# Nanobody variants against a bacterial DUF5082 domain-containing protein

The target was a bacterial DUF5082 domain-containing protein.

Target sequence: MGRAALQAQLHKLSKDFSTVTANILELESVKSTLSGVSTEITYELTDYDTVKTSYNLAGTSYEQETSNEEKLLKDASTKYEEHKTNTLSKLTIKIDELKSEAAGLRFGMNALSYEIANTEED

Starting nanobody, numbered sequentially rather than by an antibody scheme: QGQLVESGGGLVQPGGSLRLSCADAGDNFAFRPMAWYRQAPGKERELVARISYDGSTKYADFVKGRFTISRDNAKSTLYLQMNSLKPEDTAMYYCARLIGGLDGANYWGQGTRVTVSA

Co-folded model of the target and the binder:
Amino acid sequence: MGRAALQAQLHKLSKDFSTVTANILELESVKSTLSGVSTEITYELTDYDTVKTSYNLAGTSYEQETSNEEKLLKDASTKYEEHKTNTLSKLTIKIDELKSEAAGLRFGMNALSYEIANTEED
Amino acid sequence: QGQLVESGGGLVQPGGSLRLSCADAGDNFAFRPMAWYRQAPGKERELVARISYDGSTKYADFVKGRFTISRDNAKSTLYLQMNSLKPEDTAMYYCARLIGGLDGANYWGQGTRVTVSA
Repeated sequence: MGRAALQAQLHKLSKDFSTVTANILELESVKSTLSGVSTEITYELTDYDTVKTSYNLAGTSYEQETSNEEKLLKDASTKYEEHKTNTLSKLTIKIDELKSEAAGLRFGMNALSYEIANTEED
Repeated sequence: QGQLVESGGGLVQPGGSLRLSCADAGDNFAFRPMAWYRQAPGKERELVARISYDGSTKYADFVKGRFTISRDNAKSTLYLQMNSLKPEDTAMYYCARLIGGLDGANYWGQGTRVTVSA
């Protein structure tokens, strides 16, 4: 392969390396942001104890519906946490793939630079 | 980028073995990481194994030492040796050339089917 062809190949790998490196930084930022997102769903029933005590509603439909709502919200929060964890795992896998690609591109760029230095001008 | 062609899938009994191959007609195979993914019906595609340019490997936890990924840079070919196959390994297996796009588009083959049943 002549020197000009090697230089064109080196340029292509260098451009890909820059793209991959930029994408790693972007995905690491996305992963960091997602890690900080709360999956807790909270619900305030500020008058619950007052209504229950004032109207003697213990053991009634009202108390059962409040308990059902709390369970439903906890179940929903659990499902959101599962989705967050799965998404973080997929981001980690993709970031690791990009880092593996960057390492191979760097190795190829170094090999081509050495070969160009030992190749006469076309 | 060139085409990826998987082969070696088939029907096998539990405990059996299969060797998957993937021919990569693309440029710069030796410098690129390669991977096997799988997708069972109704499930998302998941990583099985990855191999880097230097031969270093990573395996999904469910592999538990049963599969071995390898590459032959002279032939531009990726392999997956699958031993001790279980019914839960039944899936479409895809060869992937890992490309740094943010859109999640690895370069995929059409896949080869592996079925593990009595």

All structures and all effects on binding described here were computed rather than measured.

## Step 1. F31Q

The predicted effect of F31Q on binding was strongly detrimental, so the starting design remained the reference, the best variant so far. In CDR1, F31 had rested against target L13, F107 and G108; with glutamine, no reliable binding mode emerged. A polar amide was probably a poor substitute for an aromatic ring on this nonpolar patch.

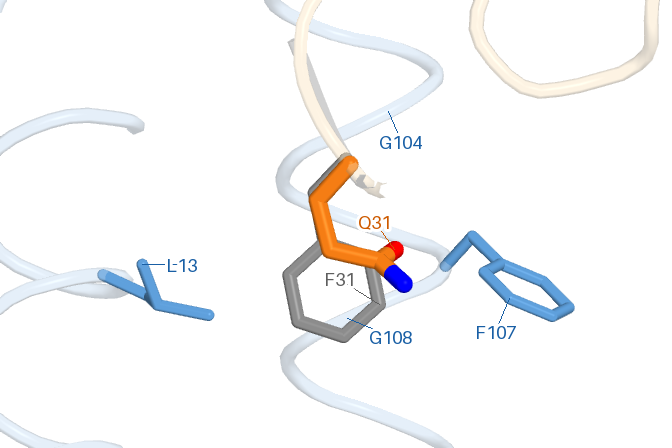
F31Q superimposed on the reference pose, with the old side chain in gray, the new one in orange and target L13, G104, F107 and G108 in blue. Here and below, any dashes link polar atoms that lie close in one sampled model; the text follows the consensus of the predictions, so the two can differ.

## Step 2. Y53L and G101D

Consider Y53L with G101D. Relative to the reference, predicted affinity was greatly lowered, and neither change was kept. Y53 in CDR2 had covered target A103, G104 and F107, whereas G101 in CDR3 had only grazed target N23 and K94. The variant could not be placed with confidence. Leucine may have covered the flat helical surface less well, or aspartate may have strained CDR3.

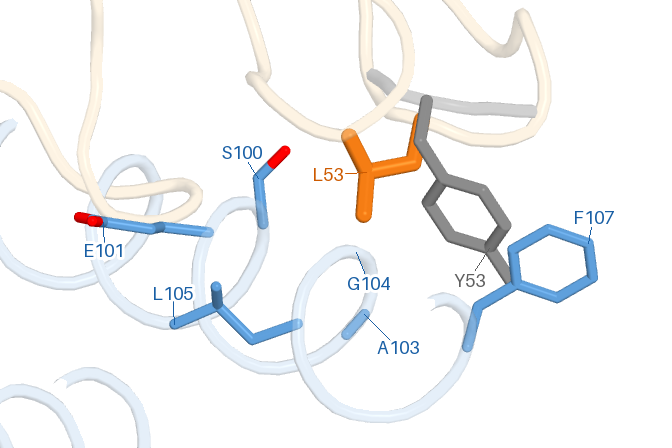
Y53L overlaid on the reference pose near target A103, G104 and F107.

## Step 3. F31I and R32N

Applied to the reference, F31I with R32N strongly disfavored modelled binding and was discarded. The pair removed both the CDR1 ring lying against target L13, F107 and G108 and the salt bridges from binder R32 to target D16 and E101. No dependable complex was obtained. Isoleucine preserved hydrophobicity but not shape, although its effect could not be separated from that of the lost arginine.

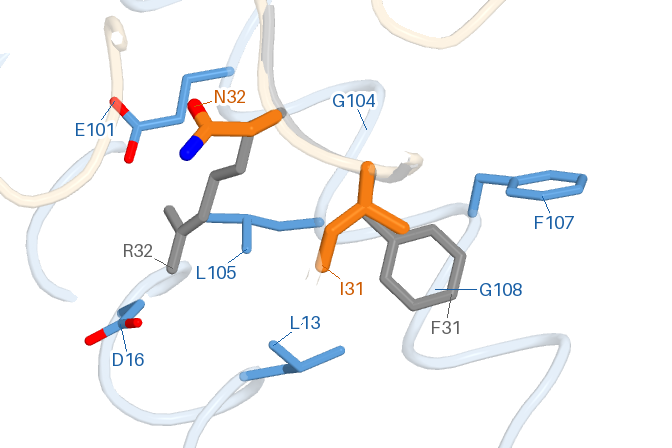
F31I and R32N overlaid on the reference pose near target L13, D16, E101 and F107.

## Step 4. S52G and G100L

According to the model, S52G with G100L likely diminished binding, and the reference stood. S52 in CDR2 had formed a hydrogen bond to target S100, which glycine scarcely reached. In CDR3, the backbone at position 100 retained its hydrogen bond to target N23 but lost that to E101. Either the missing hydroxyl or the replacement of a flexible glycine could have been responsible.

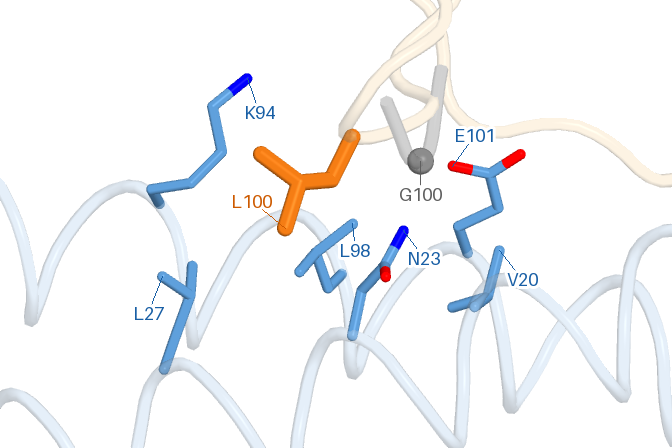
G100L with target V20, N23, L27, K94, L98 and E101.

## Step 5. R32Q and I99L

Relative to the reference, R32Q with I99L made the predicted interaction much weaker, and both were dropped. Glutamine lacked the charge with which binder R32 had paired with target D16 and E101. I99 in CDR3 had bonded to target K94 through its backbone, as leucine could in principle also do. This made the arginine the likelier cause, but the variant had no reliable pose in which to check.

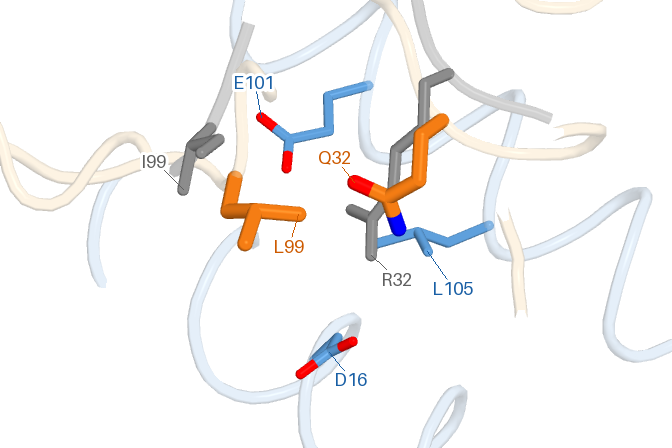
R32Q and I99L with target D16, E101 and L105.

## Step 6. D27N and N28T

With D27N and N28T made, the binder was expected to bind about equally well, and the reference was retained. N28 in CDR1 had hydrogen-bonded to target Q9, whereas T28 only brushed Q9 and L13. Binder position 27, previously without a stable contact, gained a backbone hydrogen bond to Q9. One polar contact thus appeared to compensate for the other.

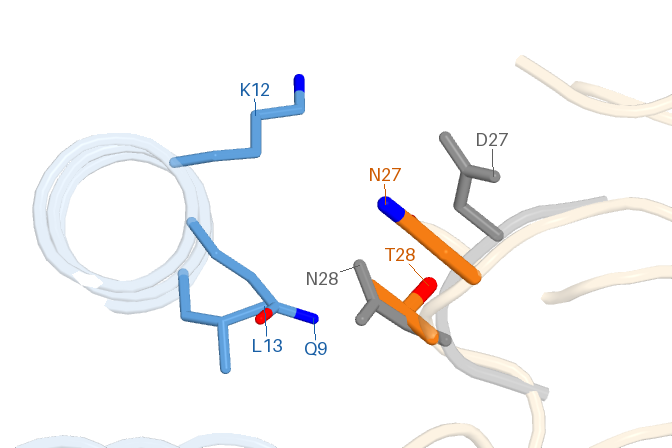
D27N and N28T with target Q9, K12 and L13.

## Step 7. P33S and L98N

The computed effect of P33S with L98N was favorable, and this variant became the reference. P33 in CDR1 had leaned on target S100 and E101; serine hydrogen-bonded to E101 through both backbone and side chain. In CDR3, L98N exchanged packing against target E97 for glancing contacts with target K94, E97, L98 and E101.

Elsewhere, binder N28 gained contact with target L13, and binder G100 lost its backbone bond to E101. Serine offered a carboxylate two donors that proline lacked, a plausible source of the gain, though neither change was tested alone.

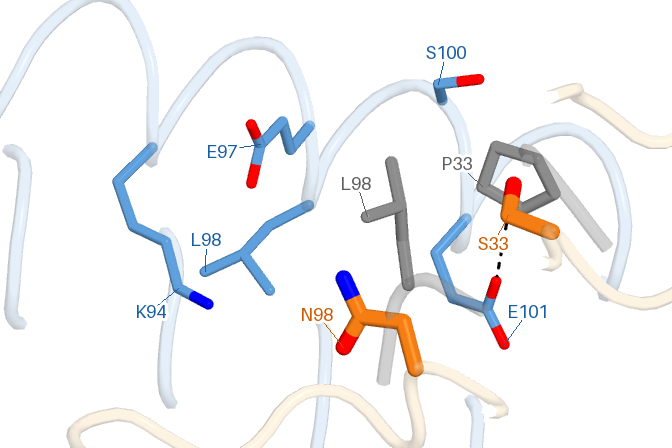
P33S and L98N with target K94, E97, L98, S100 and E101.

## Step 8. R32P and N98E

Consider R32P with N98E. Predicted affinity fell far below that of the reference, and the pair was rejected. Binder R32 had formed salt bridges with target D16 and E101 and lain against L105, while binder N98 had sat loosely beside target E97 and E101. The variant's placement was uncertain. Removing a positive charge and adding a negative one near these acids may have caused repulsion, and proline may also have distorted CDR1.

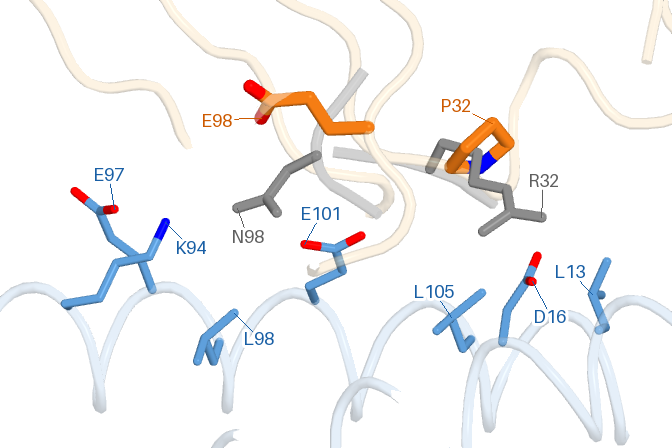
R32P and N98E near target D16, E97, E101 and L105.

## Step 9. R32Y and L102G

Applied to the reference, R32Y with L102G favored predicted binding, and both were carried forward. Despite its salt bridges, binder R32 had lain close to the like charge of target K12. Tyrosine instead packed against target L13, D16 and L105 and hydrogen-bonded to D16. In CDR3, L102G gave up contacts with target N23, E26 and L27.

Binder D27 gained packing with target Q9 and a salt bridge to K12, and binder N28 bonded to the Q9 backbone. Hydrogen bonds from the binder's S33 backbone to target E101 and from its R50 to target S100 were lost. Position 32 evidently did not require a charge; tyrosine may have combined nonpolar and polar contact without repelling K12.

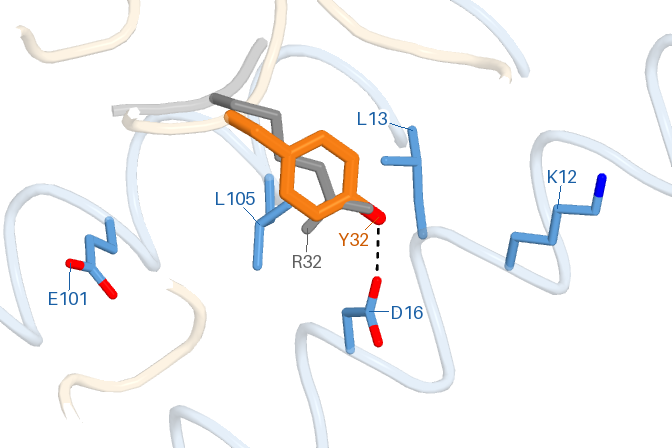
R32Y with target K12, L13, D16, E101 and L105.

## Step 10. R50H and A105T

According to the model, R50H with A105T likely diminished binding severely, and neither was adopted. R50 in CDR2 had formed a salt bridge with target E97, albeit near the positive K94, while A105 in CDR3 had made no lasting contact. No convincing pose resulted. The shorter, largely neutral histidine probably could not sustain the bridge, though an effect of threonine on the loop remained possible.

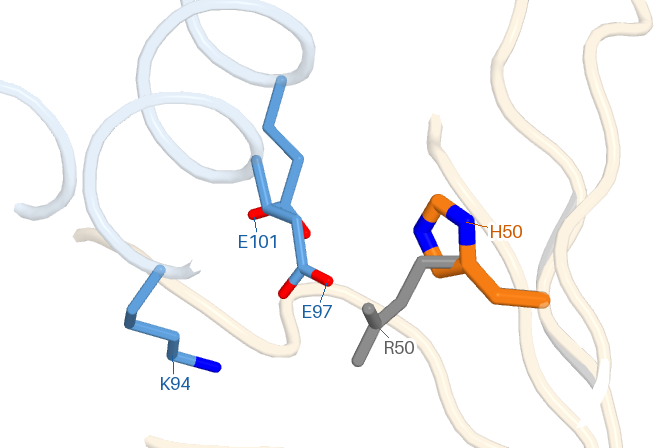
R50H overlaid on the reference pose with target K94, E97 and E101.

## Step 11. Y32M

Relative to the reference, Y32M made the computed interaction much weaker, so tyrosine stayed. Methionine still reached target L105 but lost the packing against L13 and D16 and the hydrogen bond to D16. This single change suggested that hydrophobicity alone was insufficient, and that a broad ring with a hydroxyl better suited this partly nonpolar, partly acidic site.

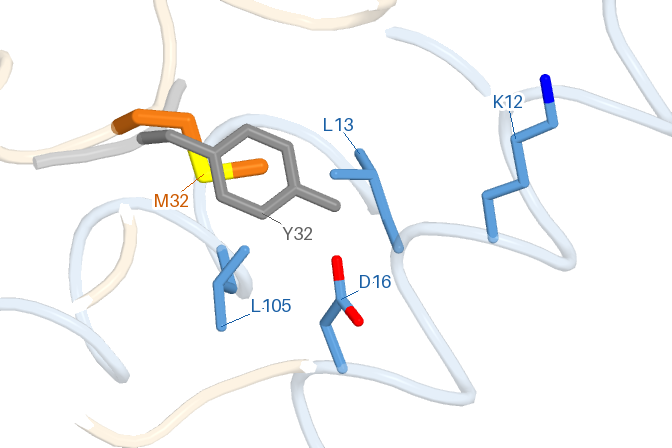
Y32M with target K12, L13, D16 and L105.

## Step 12. D27Y and G100D

With D27Y and G100D made, the binder was expected to bind far worse, and the pair was set aside. Binder D27 had contacted target Q9 and paired with K12, and in this reference the backbone of binder G100 had bonded to target E101. The variant yielded no trustworthy arrangement. Aspartate at position 100 may have repelled E101 or restricted the loop, while tyrosine at 27 may have been too bulky.

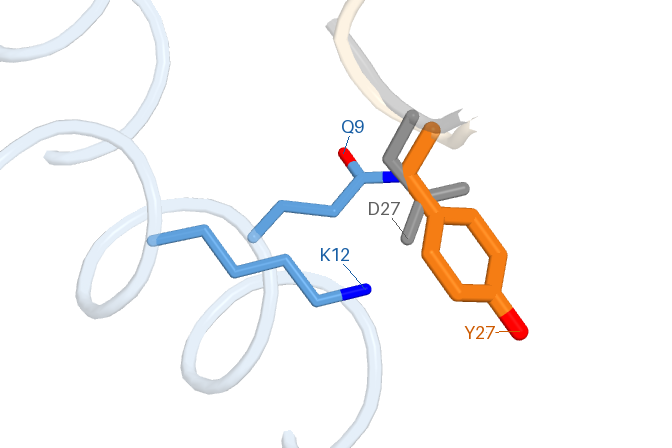
D27Y overlaid on the reference pose with target Q9 and K12.

## Step 13. S52L

The predicted effect of S52L was favorable, and it entered the reference. By this stage binder S52 made only marginal contact with target S100, whereas leucine packed against it, probably filling space that serine had left open. In CDR3, I99 also gained contact with target V20, and Y107 gained packing and a hydrogen bond with target D16, although their contribution was unclear.

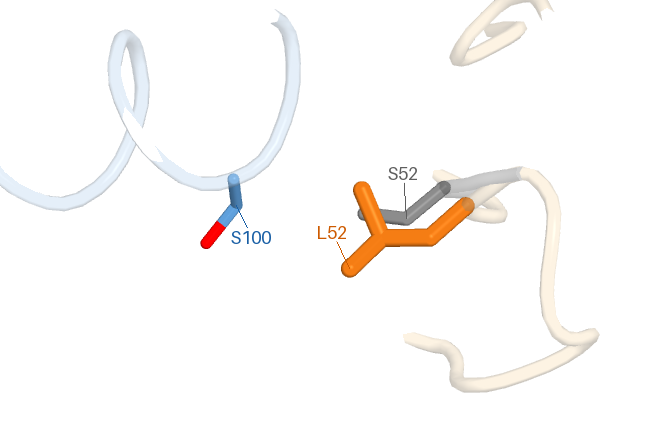
S52L with target S100.

## Step 14. Y53R

Consider Y53R. Relative to the reference, modelled affinity was sharply lowered, and the change was not kept. Arginine maintained contact with target G104 and F107 but not A103. Binder L52 and Y107 lost their packing with target S100 and D16, respectively, and target E101 lost its backbone hydrogen bond from binder G100 while gaining a bond from S33. A flexible, charged side chain apparently seated the binder less well on this nonpolar surface than a flat ring did.

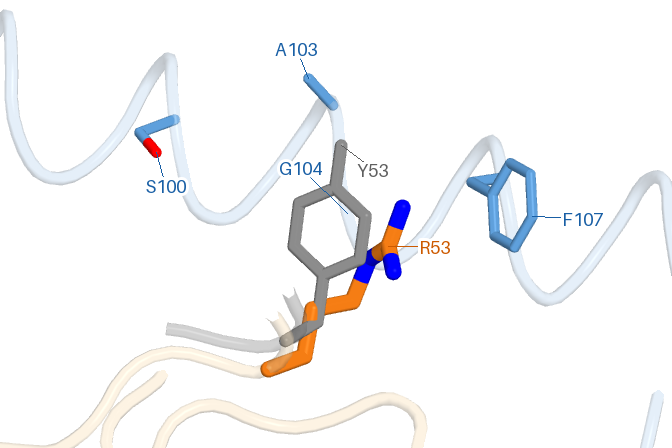
Y53R with target S100, A103, G104 and F107.

## Step 15. D27R and Y32E

Applied to the reference, D27R with Y32E strongly disfavored computed binding and was discarded. The first change reversed the charge that had paired with target K12. The second replaced the ring contacting target L13, D16 and L105 with a carboxylate. Repulsion from both K12 and D16 was plausible, but the complex was too uncertain to show it.

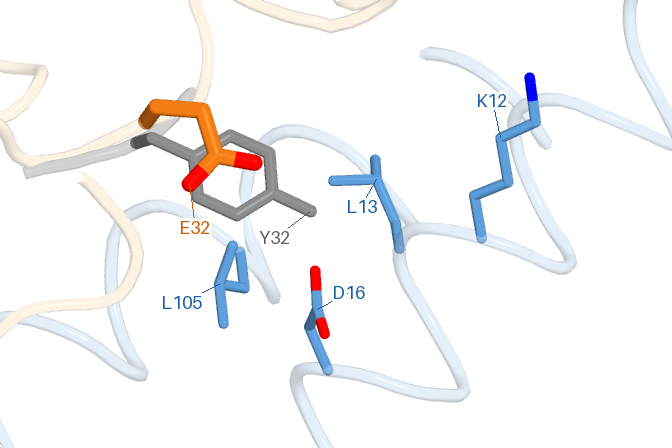
Y32E overlaid on the reference pose with target K12, L13, D16 and L105.

## Step 16. D27E and Y107N

According to the model, D27E with Y107N likely had no appreciable effect on binding, and the reference was unchanged. Binder E27 kept contact with target Q9 and added a hydrogen bond to it, but lost the salt bridge to K12. Binder N107 no longer engaged target D16, and binder I99 left target V20, while binder R50 gained packing against target E97. The lost contacts were presumably minor or offset by the new ones.

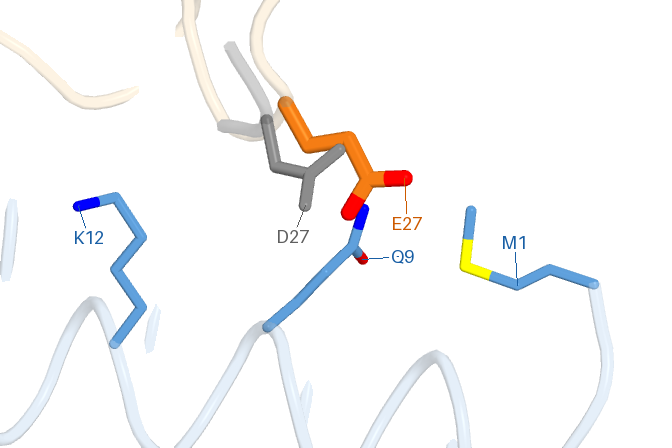
D27E with target M1, Q9 and K12.

## Final design and target preferences

The best variant, from step 13, carried R32Y, P33S, S52L, L98N and L102G. It was predicted to bind far better than the starting design, with a confidently modelled interface.

Final sequence: QGQLVESGGGLVQPGGSLRLSCADAGDNFAFYSMAWYRQAPGKERELVARILYDGSTKYADFVKGRFTISRDNAKSTLYLQMNSLKPEDTAMYYCARNIGGGDGANYWGQGTRVTVSA

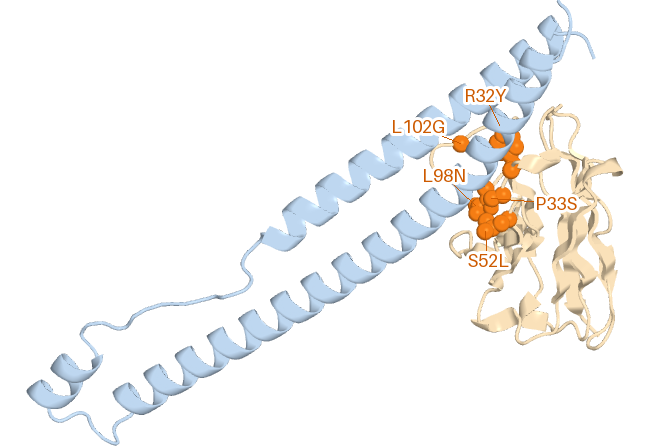
The final complex, with the target in pale blue, the binder in pale orange and side chains differing from the start as orange spheres.

The predictions favored aromatic side chains at binder positions 31, 32 and 53, each supported by a single change. F31 covered target L13, F107 and G108; Y32 spanned target L13 and L105 while hydrogen-bonding to D16; and Y53 lay across target A103, G104 and F107. Leucine was preferred to serine at binder position 52, against target S100. Binder S33, N98 and G102 were favored only as members of pairs.

Around this core, the predictions supported keeping binder G100, whose backbone bonded to target N23 and E101, and binder R50 near target E97, although both were changed only in pairs. Binder K58 formed the final salt bridge to E97 but was never varied. Positions 27, 28 and 107 tolerated some polar replacements. The predictions argued against exchanging any of the three core rings for a flexible side chain and, less directly, against placing acids near target D16, E97 or E101 or a positive charge beside target K12.